Client: A lone phenylalanine stands out among the arginines, alanines and serines of a helical site on general stress protein CsbD, from Mycobacteriaceae.

The target sequence is: MATDREPPQQSHALDEVHEAERRAARARERAAHVGLSAAKSFERSAKRHDELADTQQDSIRRGMPAPEVNEESSARHREAADEDRHLAQRKRDQSEAGLSPSPEG

The starting minibinder, 82 residues long, is: MSDDEDQDEIEELVKEIEGLLSTPREKIALAAILLIAPPKPLLEFLRKMAKYLKEEEPSPEESYRVLMRFYNKVKRELAAAQ

Predicted structure:
């Protein structure tokens, strides 16, 4: 009764399932790595906003601001930088969760 | 013409496209597409998208709209298949 007699069709079907699972895992991994790249882009955006705010504050301090540059415009860049850092962290957390496979039972 | 060759080409195109995209929301859209698109439509889209980015040099807003159009198309097709 306990003999090694599996039909060839079951072996072929099992191979197809394993291949599909491997493709799905690769898809999740690619998406997660692109997500981490997006997080880095949010961080670069935050840095640019802080640099712009610094430049605007410096021009205000020197009495030479362009007409559209004031404390409010500088503050908007600081707020954008903070938002971008928040979005970067959120995206990093989501992306890293996508790389963590579910535990087996 | 194997599934492995398709997956290798997808990997290469994703790296290329990711390097051509400049904003986080474009990359988020790409990641979303990668999660839901079946392999054959995905490969076809990635070939066209890589060519588009290289030849037309679209603005980030234009690129984002193209990515989201494909994402929404796939999402609708998946919902209709239920």
């Amino acid at each position: 009764m306990a003999t090694d007699r599996e039909p060839p069709q079951q072996s072929h079907a099992l191979d197809e399932v394993h291949e599909a699972e491997r493709r799905a895992a690769r898809a999740r991994e690619r998406a997660a790595h692109v997500g981490l790249s997006a997080a880095k882009s949010f961080e670069r955006s935050a840095k640019r906003h802080d640099e712009l705010a610094d430049t605007q504050q410096d021009s205000i301090r020197r009495g030479m601001p362009a007409p559209e540059v004031n404390e409010e415009s500088s503050a908007r860049h600081r707020e954008a930088a903070d938002e971008d850092r928040h979005l970067a962290q959120r995206k990093r957390d989501q992306s890293e969760a996508g790389l963590s496979p579910s535990p087996e039972g | 013409m194997s599934d492995d060759e398709d997956q290798d080409e997808i990997e290469e195109l994703v790296k290329e496209i990711e390097g051509l995209l400049s904003t986080p929301r474009e990359k988020i859209a790409l990641a979303a597409i990668l999660l839901i698109a079946p392999p054959k439509p995905l490969l076809e889209f990635l070939r066209k998208m890589a060519k588009y980015l290289k030849e037309e040099e679209p603005s980030p807003e234009e690129s984002y709209r193209v990515l989201m159009r494909f994402y929404n198309k796939v999402k609708r097709e998946l919902a209709a298949a239920q």

Consultant: All structures and effects on binding here are computed, with none tested by experiment.

Client: Binder E18, in the first helix, lies against target S37 and hydrogen bonds to it. What does E18->D do to complex formation?

Consultant: Complex formation is predicted to be favoured, and this variant becomes the best design so far. D18 keeps the hydrogen bond, while target S41 now bonds to the backbone of binder S22 instead of to binder K27. The shorter acid may let the neighbouring backbone settle closer.

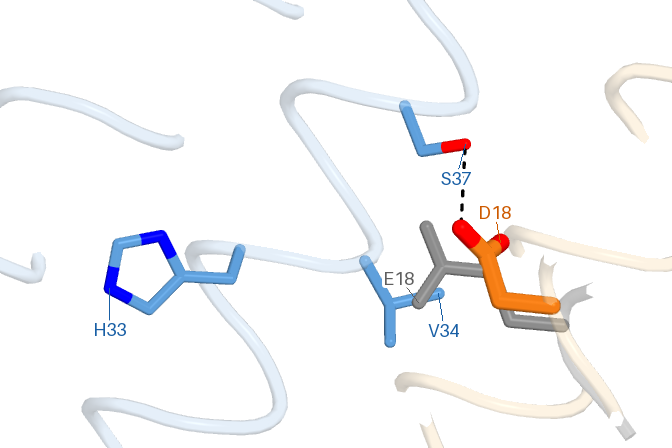
E18->D is shown with the old side chain gray, the new one orange, and target H33, V34 and S37 blue. Here and below, any dashes link polar atoms that lie close in one sampled model; a bond that most other predictions lack is treated as absent in the text.

Client: Binder A31, in the second helix, nestles against target A31 and V34. What happens with A31->L?

Consultant: Binding probably deteriorates sharply, and no reliable bound arrangement emerges. Leucine likely needs more room than these closely fitted helices allow.

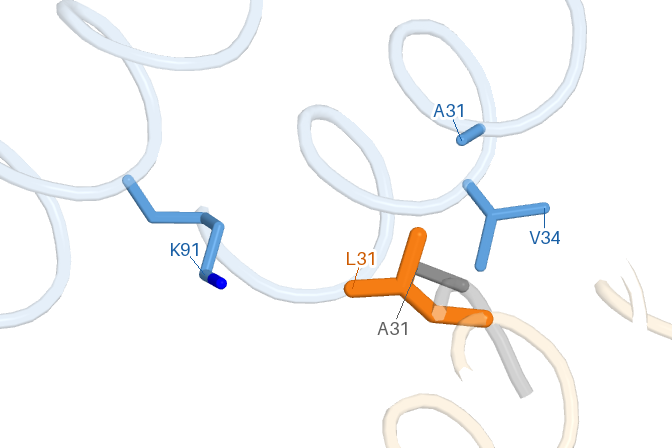
A31->L is shown with target A31, V34 and K91.

Client: Binder K27 hydrogen bonds to target S37 and rests on S37, A38 and S41, near the positive R44. After K27->A, does the binder attach better?

Consultant: No, it is predicted to attach far less well, with no dependable placement. Lysine's long stem and hydrogen-bonding tip apparently outweigh any repulsion from target R44.

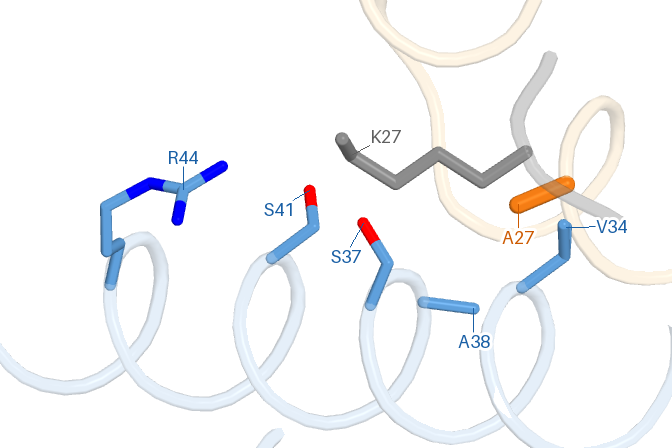
K27->A is shown with target S37, A38, S41 and R44.

Client: Binder P24 sits against target S41 and F42, the phenylalanine. Does P24->G leave binding unchanged?

Consultant: No, predicted binding goes up, so the best design so far now carries E18->D + P24->G. Glycine only grazes target A38, S41 and F42. Target S41 regains its hydrogen bond to binder K27 and loses the one to binder S22. Removing the proline ring may ease crowding or free the backbone.

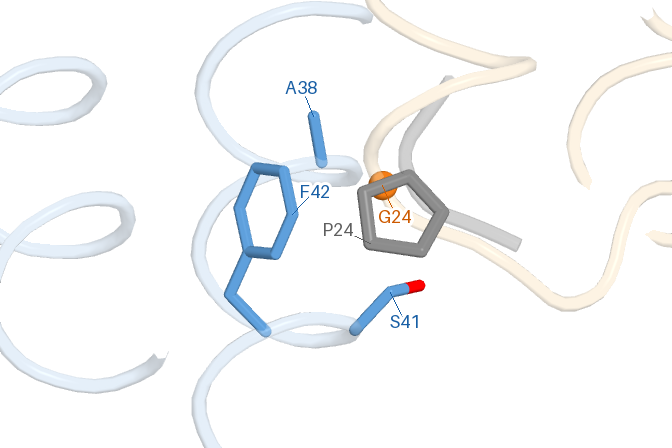
P24->G is shown with target A38, S41 and F42.

Client: If G24->Y replaces that light touch on target A38, S41 and F42, does binding suffer?

Consultant: Yes, it is expected to suffer badly, and no convincing complex forms. An aromatic ring could in principle stack on target F42, but there seems to be no space for one.

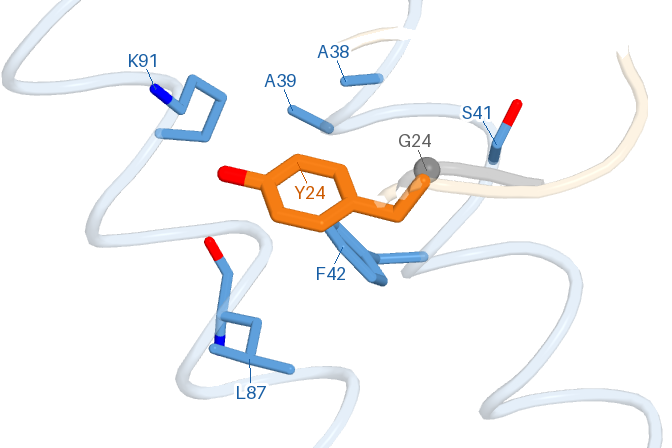
G24->Y is laid onto the earlier design's pose, near target A38, S41, F42 and L87.

Client: Binder Q7 leans on target R26 and hydrogen bonds to R30. Predict the effect of Q7->E on complex formation.

Consultant: It is predicted to be about unaffected, so Q7 stays. Glutamate forms salt bridges with both arginines, but the cost of drawing charges out of water may cancel the benefit.

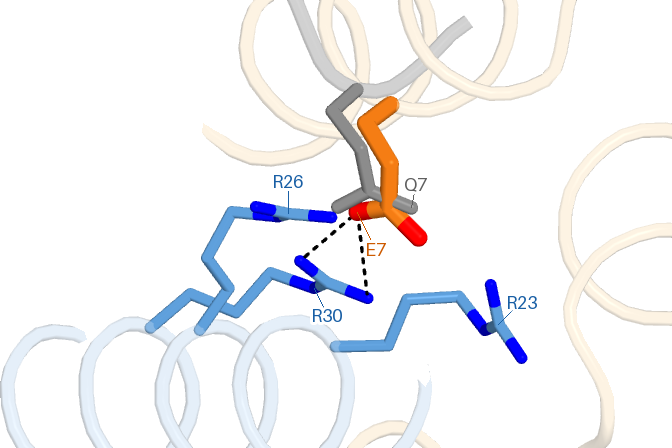
Q7->E is shown with target R23, R26 and R30.

Client: Binder L30 touches target V34. What happens when the binder carries L30->F?

Consultant: Binding probably stays level. Phenylalanine covers the same valine, which binder L34 now also reaches. Either hydrophobic side chain seems sufficient, and L30 is kept.

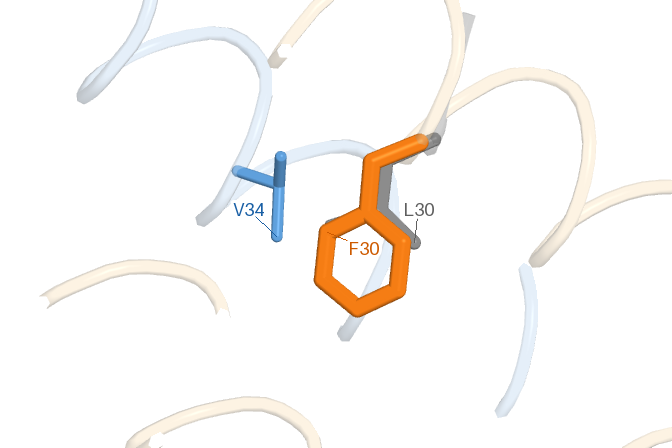
L30->F is shown with target V34.

Client: Binder G24 just brushes target A38, S41 and F42. Does the binder attach better after G24->F?

Consultant: No, it is predicted to attach much less well, and its position becomes uncertain. Since phenylalanine lacks tyrosine's hydroxyl, their shared bulk is the likely trouble.

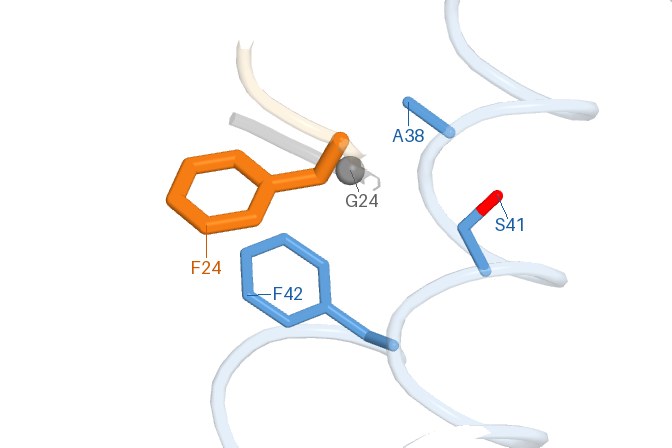
G24->F is shown with target A38, S41 and F42.

Client: Binder R25 hardly reaches target F42. Does R25->H leave binding unchanged?

Consultant: Yes, predicted binding is essentially unchanged, so R25 remains. Histidine rests against target F42, and binder E11 meets target R30, but these contacts may be too peripheral to matter.

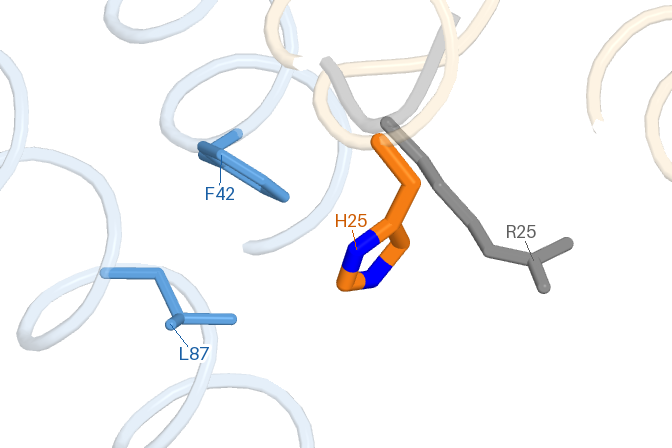
R25->H is shown with target F42 and L87.

Client: Binder D18 hydrogen bonds to target S37. Would binding suffer with D18->R?

Consultant: Yes, modelled binding suffers greatly, leaving no trustworthy docking. Arginine is longer than either acid and brings positive charge toward an arginine-rich target, so size, charge or both could be responsible.

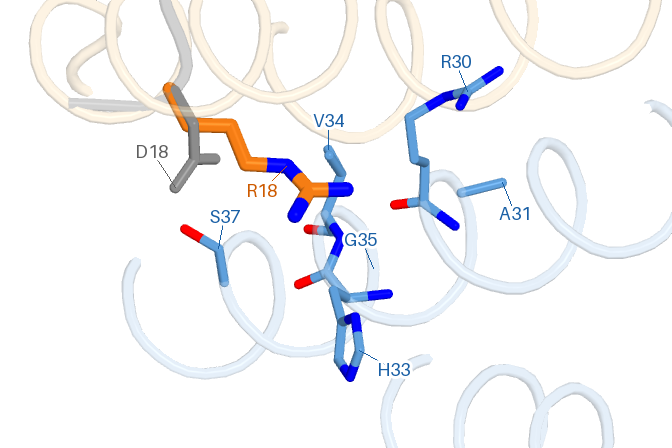
D18->R is laid onto the earlier design's pose, near target H33, V34 and S37.

Client: Given the faint contact of binder G24 with target A38, S41 and F42, how does G24->M affect complex formation?

Consultant: It is predicted to be strongly disfavoured, with no settled binding geometry. Even a flexible chain appears too large where the compact proline fits and glycine does better.

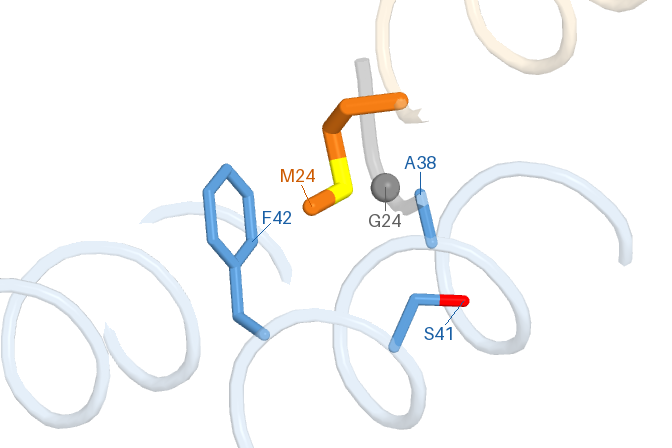
G24->M is shown with target A38, S41 and F42.

Client: Binder L34 lies across target R30 and A31. What happens to binding with L34->I?

Consultant: It probably stays level, and L34 is retained. Isoleucine keeps both contacts and adds target A27, while binder Q7 gains a backbone-mediated hydrogen bond with target R30. Similar hydrophobic volume seems to serve, whatever the branching.

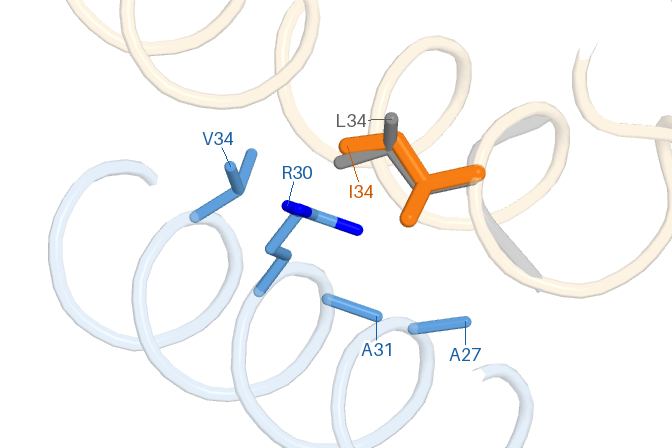
L34->I is shown with target A27, R30 and A31.

Client: Binder Q7 contacts target R26 and hydrogen bonds to R30. Is attachment better after Q7->D?

Consultant: No, it is expected to be about as before. Aspartate forms a salt bridge with target R26 only. Neither acid appears to offer more than neutral glutamine, which stays.

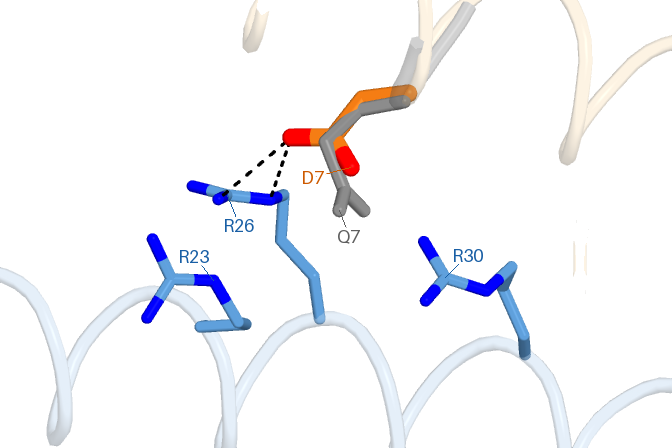
Q7->D is shown with target R23, R26 and R30.

Client: The methyl group of binder A31 meets target A31 and V34. Does A31->G leave binding unchanged?

Consultant: Yes, computed binding is about the same, and alanine stays. Glycine only skims those residues, while binder E11 picks up target R30. Smallness may matter more here than the methyl contact.

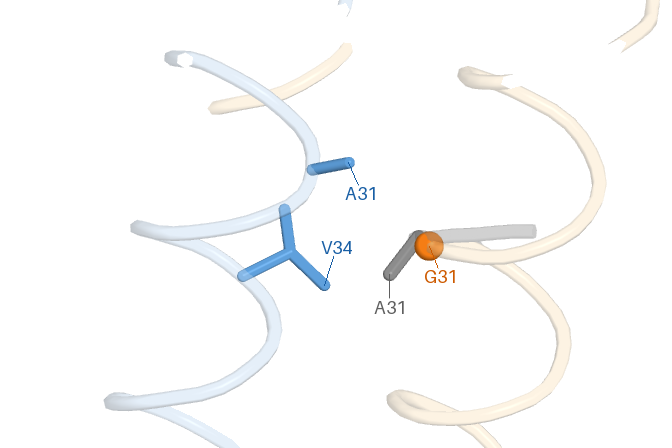
A31->G is shown with target A31 and V34.

Client: If A31->Y replaces that same alanine against target A31 and V34, does binding suffer?

Consultant: Yes, it is predicted to suffer severely, with no credible fit. Like leucine, tyrosine probably wedges the helices apart.

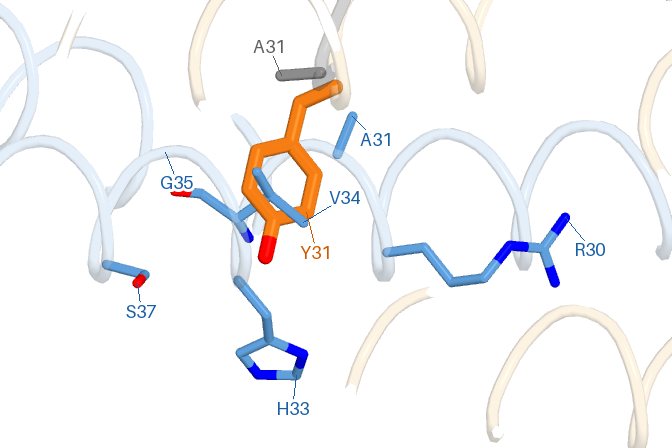
A31->Y is laid onto the earlier design's pose, near target R30, A31, V34 and G35.

Client: Binder D3 has no lasting target contact in the best design so far. What does D3->R do to complex formation?

Consultant: The swap is predicted to leave it roughly unaffected and is not carried forward. Arginine comes near the similarly charged target R23, but water probably screens the repulsion at this edge.

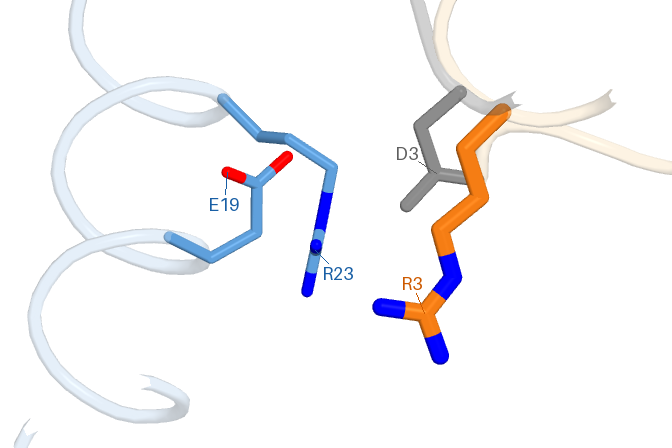
D3->R is shown with target E19 and R23.

Client: Binder I10 rests along target R30. What happens with I10->Q?

Consultant: Binding probably stays level, so I10 remains. Glutamine hydrogen bonds to target R30, and binder Q7 adds a backbone-mediated bond there. Arginine has a hydrocarbon stem and a polar tip, so one kind of contact may substitute for the other.

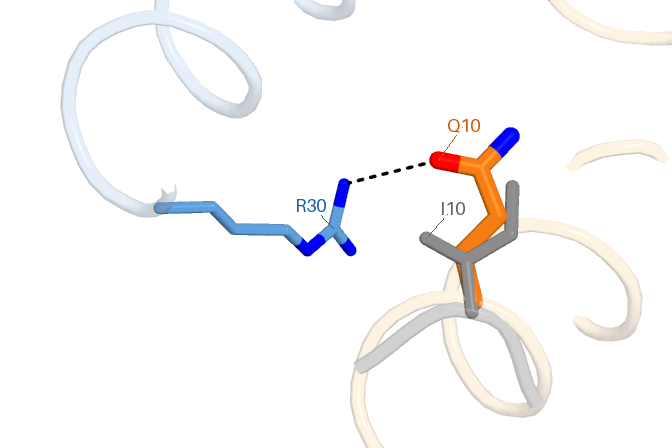
I10->Q is shown with target R30.

Client: Which variant is best overall?

Consultant: The one carrying E18->D + P24->G, which is predicted to bind far better than the start, with a confidently modelled interface.

Its sequence is: MSDDEDQDEIEELVKEIDGLLSTGREKIALAAILLIAPPKPLLEFLRKMAKYLKEEEPSPEESYRVLMRFYNKVKRELAAAQ

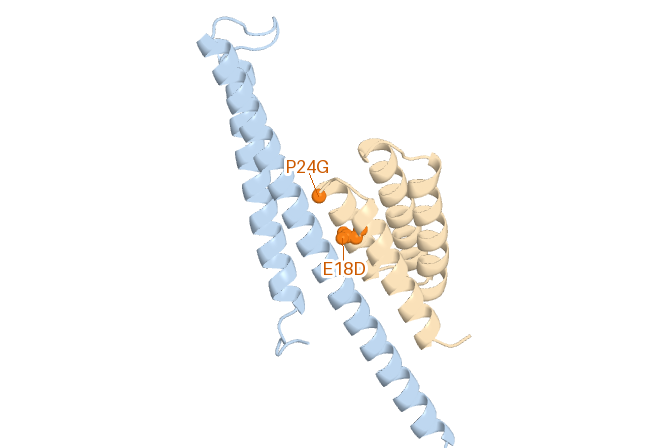
The whole final complex is shown with the target pale blue, the binder pale orange, and E18->D + P24->G as orange spheres.

Client: What does this target want from a binder?

Consultant: The predictions favour a close fit along the target helix from R26 to F42. Binder position 24 does best as glycine, and position 31 needs something as small as alanine or glycine. Binder K27 reaches target S37 and S41, and a short acid at binder position 18 also bonds to S37.

Hydrophobic side chains line the rest of the binder's second helix, with some freedom of shape at 30 and 34. Binder I28 meets target F42 and K91, and binder L35 meets target R28 and A31, though no variant tests either.

The predictions argue against bulk at binder positions 24 and 31, arginine at 18, and trimming K27 to alanine. Extra salt bridges or hydrogen bonds to the target's arginines bring no clear predicted gain.